# Recognition of 5-carboxymethyl-2-hydroxymuconate isomerase by an antibody Fv

The surface covered on this Hyphomicrobiales enzyme, 5-carboxymethyl-2-hydroxymuconate isomerase, includes two helices and a loop that follows the first. Acidic and basic side chains mingle there with nonpolar ones. All structures and binding effects described here are computed predictions, not experimental findings.

Target sequence: MEPEIDLRAIVDAVHRSAVDSDLFKIGGIRVRTLKHEIYKVADGNPENAFLHVRVAILEGRSVPDREKLGNMTIEAVDKLLAKARAKRGIALSVEVGEIDHNMSLKRNTLHSQGSAA

Starting Fv: VH: QVQLLQSGAELVRPGSSVKISCKASGYDDTNFSIHWVKQRPGQGLEWIGQIEVKFGYTHYNGNFRDKATLTADKSSSTAYMHLSSLTSEDSAVYFCARFDRLYPSENYWGQGTLVTVSA VL: DIQMTQSPASLSVSVGETVTITCRASENIDGELIWYQQKQGKSPQLLVYAASNLEDGVPSRFSGSGSGTQYSLKINSLQSEDFGSYYCQHYEKGTVTFGAGTKLEIK

Structure prediction before any mutation:
Amino acid sequence: MEPEIDLRAIVDAVHRSAVDSDLFKIGGIRVRTLKHEIYKVADGNPENAFLHVRVAILEGRSVPDREKLGNMTIEAVDKLLAKARAKRGIALSVEVGEIDHNMSLKRNTLHSQGSAA
Amino acid sequence: QVQLLQSGAELVRPGSSVKISCKASGYDDTNFSIHWVKQRPGQGLEWIGQIEVKFGYTHYNGNFRDKATLTADKSSSTAYMHLSSLTSEDSAVYFCARFDRLYPSENYWGQGTLVTVSA
Amino acid sequence: DIQMTQSPASLSVSVGETVTITCRASENIDGELIWYQQKQGKSPQLLVYAASNLEDGVPSRFSGSGSGTQYSLKINSLQSEDFGSYYCQHYEKGTVTFGAGTKLEIK
Repeated sequence: MEPEIDLRAIVDAVHRSAVDSDLFKIGGIRVRTLKHEIYKVADGNPENAFLHVRVAILEGRSVPDREKLGNMTIEAVDKLLAKARAKRGIALSVEVGEIDHNMSLKRNTLHSQGSAA
Repeated sequence: QVQLLQSGAELVRPGSSVKISCKASGYDDTNFSIHWVKQRPGQGLEWIGQIEVKFGYTHYNGNFRDKATLTADKSSSTAYMHLSSLTSEDSAVYFCARFDRLYPSENYWGQGTLVTVSA
Repeated sequence: DIQMTQSPASLSVSVGETVTITCRASENIDGELIWYQQKQGKSPQLLVYAASNLEDGVPSRFSGSGSGTQYSLKINSLQSEDFGSYYCQHYEKGTVTFGAGTKLEIK
């Protein structure tokens, strides 16, 4: 099956948007995908598809910053849907949500390993 | 490869204004921010602010908020910096730059634009 | 906003000597620090990124180190082409901060 949507390209585009938004430390960015096998979109036409991106970011960012993140993300993903859009209806959405600071616990060595003196 | 080409040197009088440009080539319709940096003769680098060229989002150093205004024309991939109410303290070389936080080897600097404020 | 305190402001040294330039951040920056070299009349040139990674083409006599709030650029066995100005940079939350710079001069 030839994919109409290149999920690797989507992951790369979302990751790049998060970096370019200036709202994340690099080591805190994680992007992953989930494919739904059973779904019904809009009027139920089996040719309809959807792509939803949920971006979760620590609370404390301003509304304009979260709008920037959302706008950058949806544009980057939208550019990658031209092939699929030529063949079917697609609902694309991006949601920017906040994580409660006190409920976000991390042990992270992915960024800045520190140099031994 | 991105290249940044800045407009030529400016000689201006105190109290006037100037607008300098930074044209990006090799831009591929991804998000692209242009940063502006001031350097007075014999002095260090001072960050002025940035503009994201596609959406026009800006972020300023507070010290420059009343001095510099950043704009962009996405169709030409050109960023602009307008400096107002010029004094001798504004005489400097002004660089535009792209900083890539993932791939710093992709950091690019323009050649600099000399602005001289002289009575 | 994060402040970057760079020292010393200037050094007068001879070819063959070893120098260390430091940057202190006002808060933990997790190694997100860049070192530049700038020659007179030129744009800054990247030397080190992520505190300790040498840019391709940079001689191995340069090294970066540090973590948390304390970072250093070391130049072993100085060469005549190493004289110039050096700056650290940090980029976070849309804001770029440079250290004040270190002018490295021939004694």

Numbering runs sequentially along each chain. Binder residues are marked heavy or light; all others belong to the target. Each step is compared with the reference, the best design so far.

## Light Tyr91→Arg

When light Tyr91→Arg is applied, predicted binding stays about the same. In CDR-L3, the tyrosine lies against Asp22 and hydrogen-bonds to it, whereas arginine forms a salt bridge. The two ways of engaging the carboxylate appear comparable, and tyrosine stays.

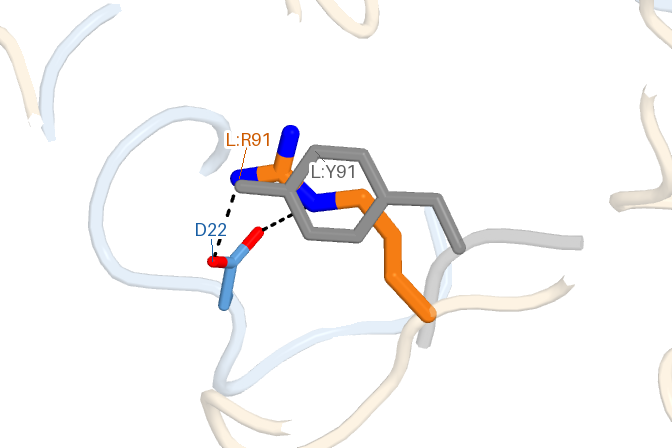
Light Tyr91→Arg beside Asp22, with the old side chain gray, the new one orange and target residues blue. Here and below, any dashes link polar atoms that lie close in one sampled model; the text goes by what most predictions agree on, which may be fewer bonds.

## Heavy Asp29→Asn/Lys54→Arg/Asp100→Pro with light Asp30→Met

This variant's computed affinity roughly matches the reference. The changed positions give up their salt bridges to Lys79, Glu75, Arg16 and Lys25, respectively. However, light Met30 meets His111, heavy Arg101 pairs with Asp22, and heavy Glu106 takes over Arg16. These gains may offset the losses. None of the changes is kept.

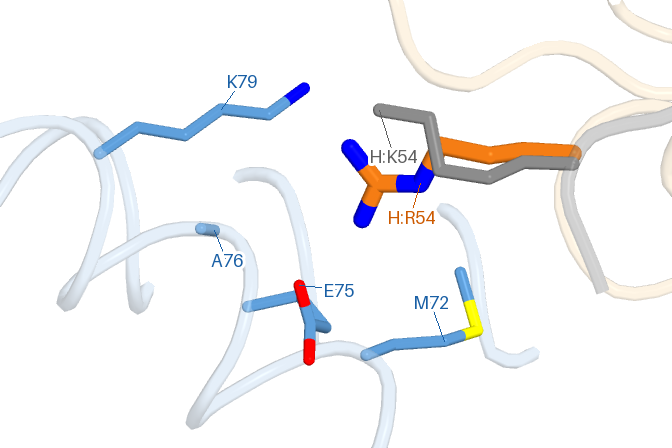
Heavy Lys54→Arg near Met72, Glu75 and Lys79.

## Heavy Phe55→Met/Tyr57→Glu with light Asp30→Tyr/Ser52→Phe

Taken together, these changes are predicted to bind the target far less tightly, and they are dropped. They remove the CDR-H2 rings lying along Lys68, Asn71, Met72 and Glu75, as well as the CDR-L1 charge paired with Lys25. Light Ser52 has no lasting contact to lose. The variant cannot be placed reliably, so the cause remains open.

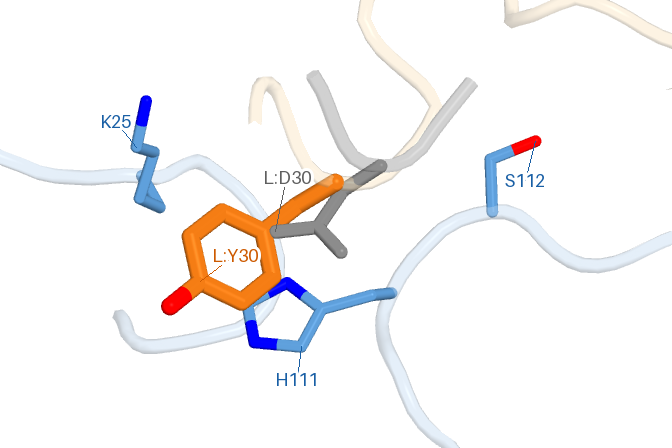
Light Asp30→Tyr near Lys25, His111 and Ser112.

## Light Gly94→Leu

Modelled with the target, light Gly94→Leu is seemingly a much weaker binder. This CDR-L3 glycine only grazes Asp22, and the leucine variant yields no dependable complex. A side chain may crowd the site or disturb a backbone shape that glycine allows. Glycine stays.

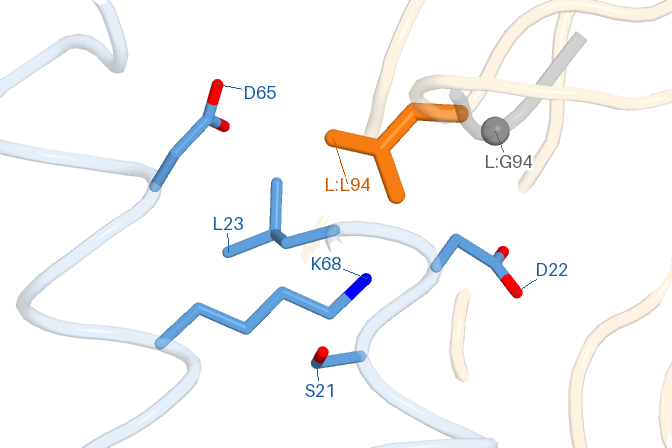
Light Gly94→Leu near Asp22, Leu23, Asp65 and Lys68.

## Heavy Asp100→Gln

With heavy Asp100→Gln, binding is expected to weaken. The CDR-H3 aspartate forms a salt bridge with Arg16 that a neutral amide cannot reproduce, though the new geometry is uncertain. Proline is tolerated here in the earlier combination, where heavy Glu106 reaches Arg16, suggesting that Arg16 needs an acidic partner from somewhere. Aspartate is retained.

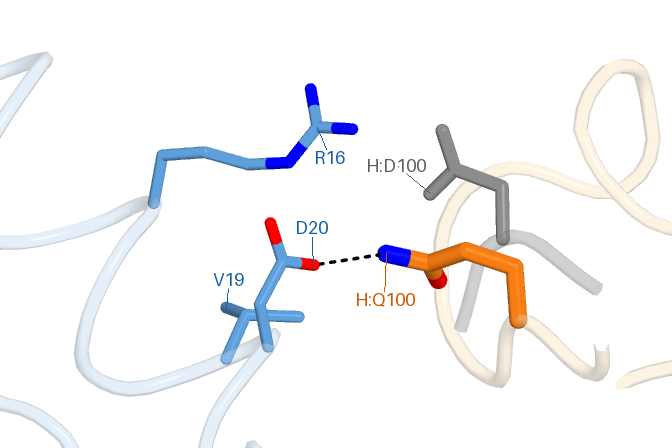
Heavy Asp100→Gln near Arg16, Val19 and Asp20.

## Heavy Gln50→Tyr/Arg98→Trp/Arg101→Trp with light Tyr91→Asn

Predicted affinity for this variant falls far below the reference, and it is set aside. Heavy Gln50 and light Tyr91 ordinarily hydrogen-bond to Asp22, while heavy Arg101 holds the Phe24 backbone and touches Ile26. Disrupting this network may outweigh any relief of repulsion between heavy Arg98 and Arg16, but no trustworthy structure emerges to confirm it.

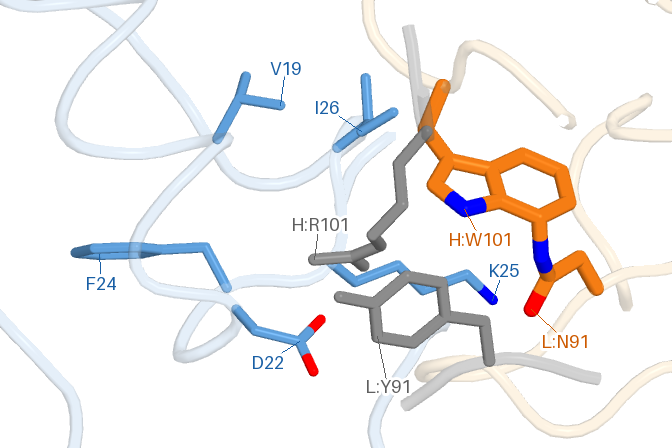
Heavy Arg101→Trp and light Tyr91→Asn near Asp22, Phe24 and Ile26.

## Heavy Phe55→Met

Taken alone, heavy Phe55→Met is predicted to bind about as tightly as the reference. Methionine covers Asn71, Met72 and Glu75 as the ring does, so nonpolar bulk seems sufficient. The earlier loss involving this change probably depends on its companions. Phenylalanine remains.

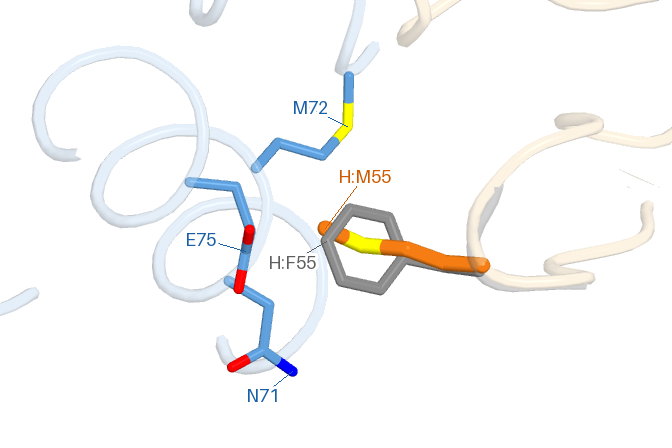
Heavy Phe55→Met beside Asn71, Met72 and Glu75.

## Light Lys93→Met

In the modelled complex, light Lys93→Met appears to be a stronger binder. The CDR-L3 lysine merely brushes Asp22, whereas methionine settles against Leu23 and Phe24. An uncharged, flexible chain plausibly suits these nonpolar residues better. Elsewhere, heavy Arg101 gains a salt bridge to Asp22 and heavy Lys54 loses its bridge to Glu75. The variant becomes the reference.

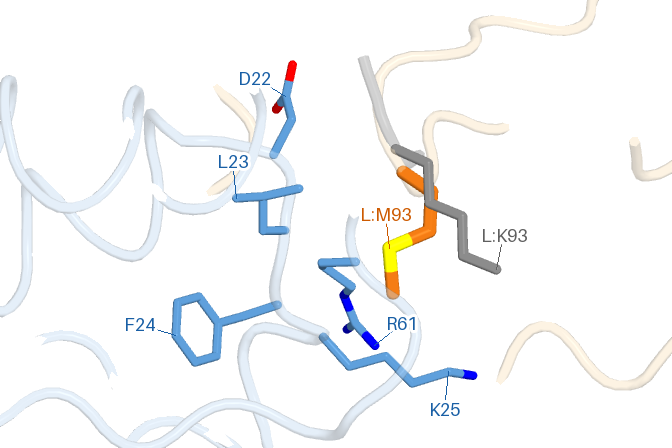
Light Lys93→Met near Asp22, Leu23 and Phe24.

## Heavy Arg101→Asn

When heavy Arg101→Asn is applied, predicted binding weakens. Arginine reaches from CDR-H3 to hydrogen-bond with the Val19 and Phe24 backbones, pair with Asp22 and rest on Ile26. Asparagine keeps only the Ile26 contact, presumably lacking the length and charge for the rest. Arginine stays.

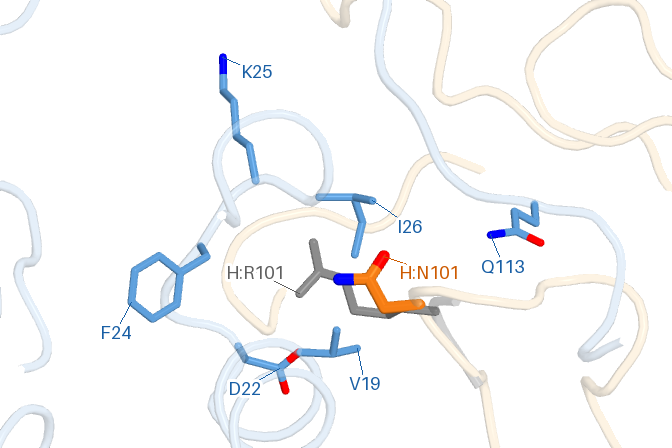
Heavy Arg101→Asn among Val19, Asp22, Phe24 and Ile26.

## Heavy Asp100→Thr/Tyr103→Leu with light Asp30→Leu/Glu32→Arg

Computed affinity drops sharply for this variant, which is discarded. The acids paired with Arg16 and Lys25 disappear, along with the ring covering Gly114 through Ala116. Light Glu32, a hydrogen-bond partner of Ser112, reverses its charge. Removing acids beside basic target residues is a plausible cost, although the resulting arrangement is unresolved.

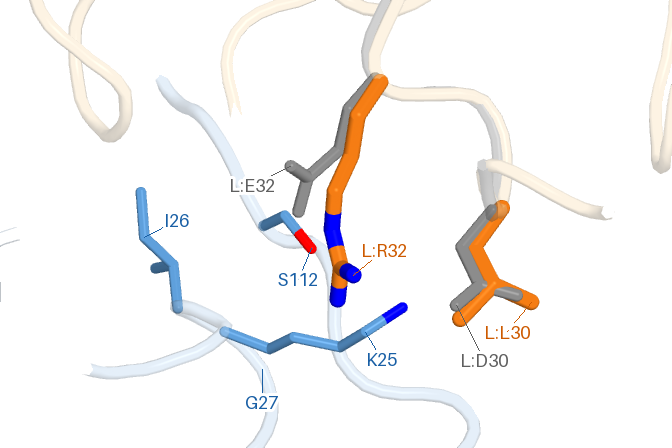
Light Glu32→Arg/Asp30→Leu, laid onto the reference pose, near Lys25, Ile26 and Ser112.

## Heavy Glu52→Arg

On its own, heavy Glu52→Arg is expected to bind more tightly than the reference. The CDR-H2 glutamate makes no stable contact. Arginine forms a salt bridge with Asp20 and lies against both Asp20 and Met72, spanning the two helices. Its reach and complementary charge probably explain the gain, and heavy Lys54 also recovers its bridge to Glu75. The change joins light Met93 in the reference.

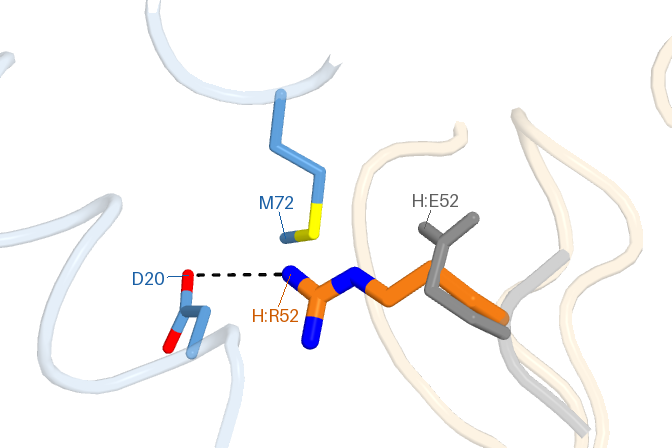
Heavy Glu52→Arg beside Asp20 and Met72.

## Heavy Lys54→Arg/Asp100→Ser/Pro104→Leu with light Leu33→Met

As modelled, this variant seems a far weaker binder and is not kept. In the reference, heavy Lys54 pairs with Glu75 and heavy Asp100 with Arg16, while heavy Pro104 and, marginally, light Leu33 touch Gln113. No reliable placement is found afterward. Losing the acid and proline's rigidity could unsettle CDR-H3, but the effects cannot be separated.

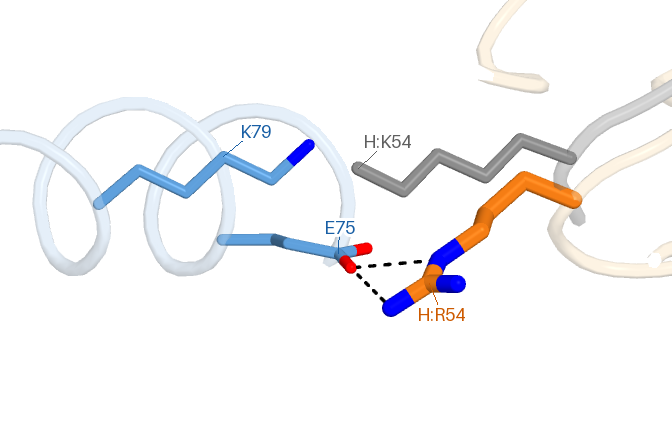
Heavy Lys54→Arg near Glu75 and Lys79.

## Heavy Tyr57→Met

With heavy Tyr57→Met, binding is predicted to weaken greatly. Tyrosine lies along Lys68 and hydrogen-bonds to Asn71. Methionine touches Pro64 and Lys68 but loses that bond, and the salt bridge from heavy Arg52 to Asp20 also goes. The rigid, hydroxyl-bearing ring may help position all of CDR-H2. Tyrosine is retained.

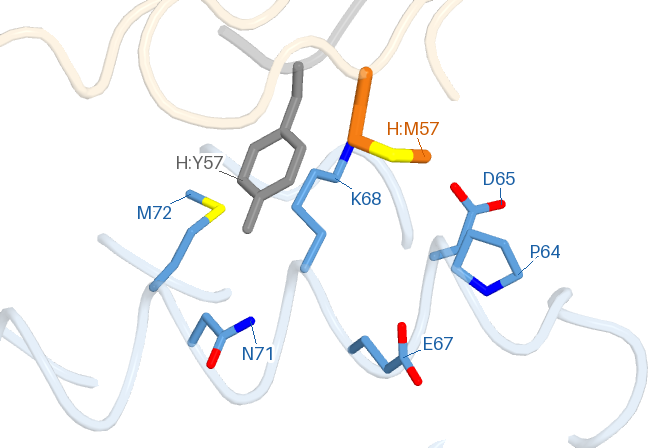
Heavy Tyr57→Met near Pro64, Lys68 and Asn71.

## Heavy Ser105→Trp with light Leu33→Phe/Tyr49→Trp/Tyr91→Phe

This variant's predicted affinity rises above the reference, and all four changes are carried forward. Both tryptophans rest on Ala116 in the target's C-terminal tail. Previously, heavy Ser105 scarcely reaches it and light Tyr49, a framework residue, covers Gly114 and Ser115. Light Phe91 stays against Asp22 without the hydrogen bond, and light Phe33 has no persistent contact.

Broad rings may suit the tail's small residues, offsetting the lost salt bridge between light Asp30 and Lys25, but no single change can be credited.

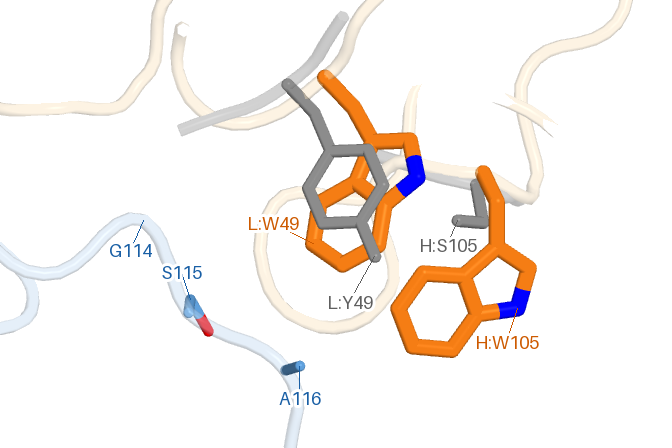
Light Tyr49→Trp and heavy Ser105→Trp near Gly114, Ser115 and Ala116.

## Heavy Asp29→Glu/Tyr57→Arg/Arg98→Met/Leu102→Phe

Together, these changes are expected to make binding much weaker, and they are dropped. In the reference, heavy Asp29 pairs with Lys79, heavy Arg98 lacks a regular partner, and heavy Leu102 nestles among His15, Arg16, Val19 and Ala117. The variant's geometry is uncertain. Replacing heavy Tyr57, already costly with methionine, is one possible cause; crowding by the new phenylalanine is another.

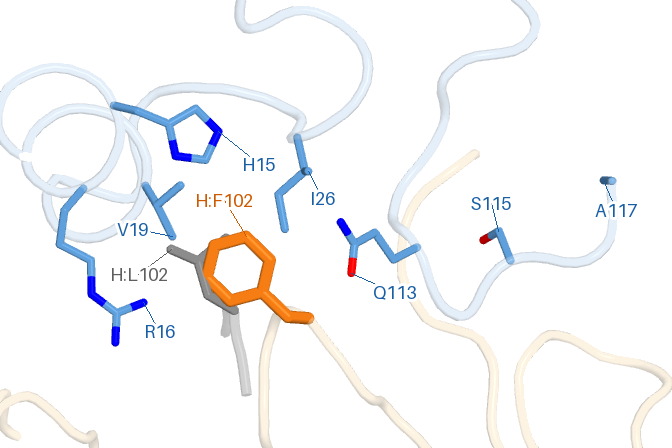
Heavy Leu102→Phe among His15, Arg16, Val19 and Ala117.

## Light Gly94→Arg

Modelled in the complex, light Gly94→Arg is seemingly a weaker binder. Where glycine hardly meets Asp22, arginine presses against it and pairs with Asp65, but also approaches the positive Lys68. Heavy Leu102 meanwhile loses contact with Val19. Since uncharged leucine also fares poorly, bulk or backbone strain is a likelier shared cause than repulsion. Glycine stays.

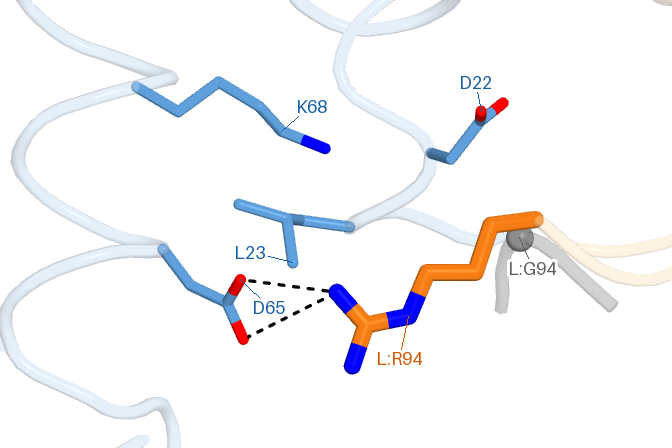
Light Gly94→Arg near Asp22, Asp65 and Lys68.

## The resulting design and what the target favors

The best design carries heavy Glu52→Arg/Ser105→Trp and light Leu33→Phe/Tyr49→Trp/Tyr91→Phe/Lys93→Met. It is predicted to bind far better than the starting Fv.

Final Fv: VH: QVQLLQSGAELVRPGSSVKISCKASGYDDTNFSIHWVKQRPGQGLEWIGQIRVKFGYTHYNGNFRDKATLTADKSSSTAYMHLSSLTSEDSAVYFCARFDRLYPWENYWGQGTLVTVSA VL: DIQMTQSPASLSVSVGETVTITCRASENIDGEFIWYQQKQGKSPQLLVWAASNLEDGVPSRFSGSGSGTQYSLKINSLQSEDFGSYYCQHFEMGTVTFGAGTKLEIK

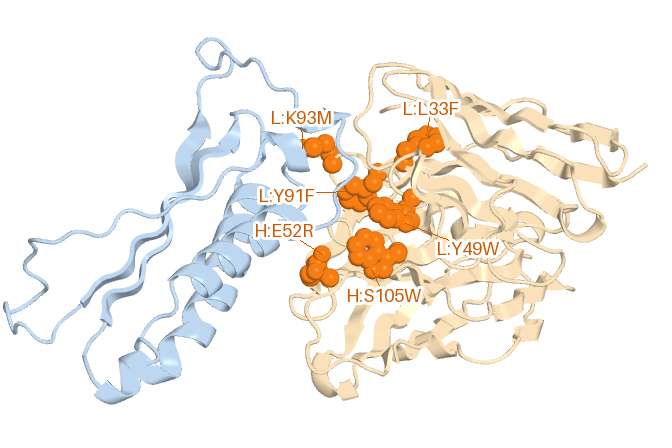
The final complex, with the target pale blue, the binder pale orange and side chains that differ from the start as orange spheres.

The predictions favor long, positive side chains that combine charge pairing with packing: heavy Arg52 at Asp20 and Met72, and heavy Arg101 at Asp22 and the neighboring backbone. They also favor an acid facing Arg16, supplied by heavy Asp100, a hydrogen-bonding ring at heavy position 57, and a nonpolar chain at light position 93 against Leu23. Tryptophans at heavy 105 and light 49 cover the tail, though their support comes only from a combined step.

Heavy position 55 accepts phenylalanine or methionine, and light position 91 tolerates several ways of meeting Asp22. The predictions disfavor adding bulk at light Gly94, shortening and neutralizing heavy Arg101, removing the ring of heavy Tyr57, or leaving Arg16 without an acidic partner.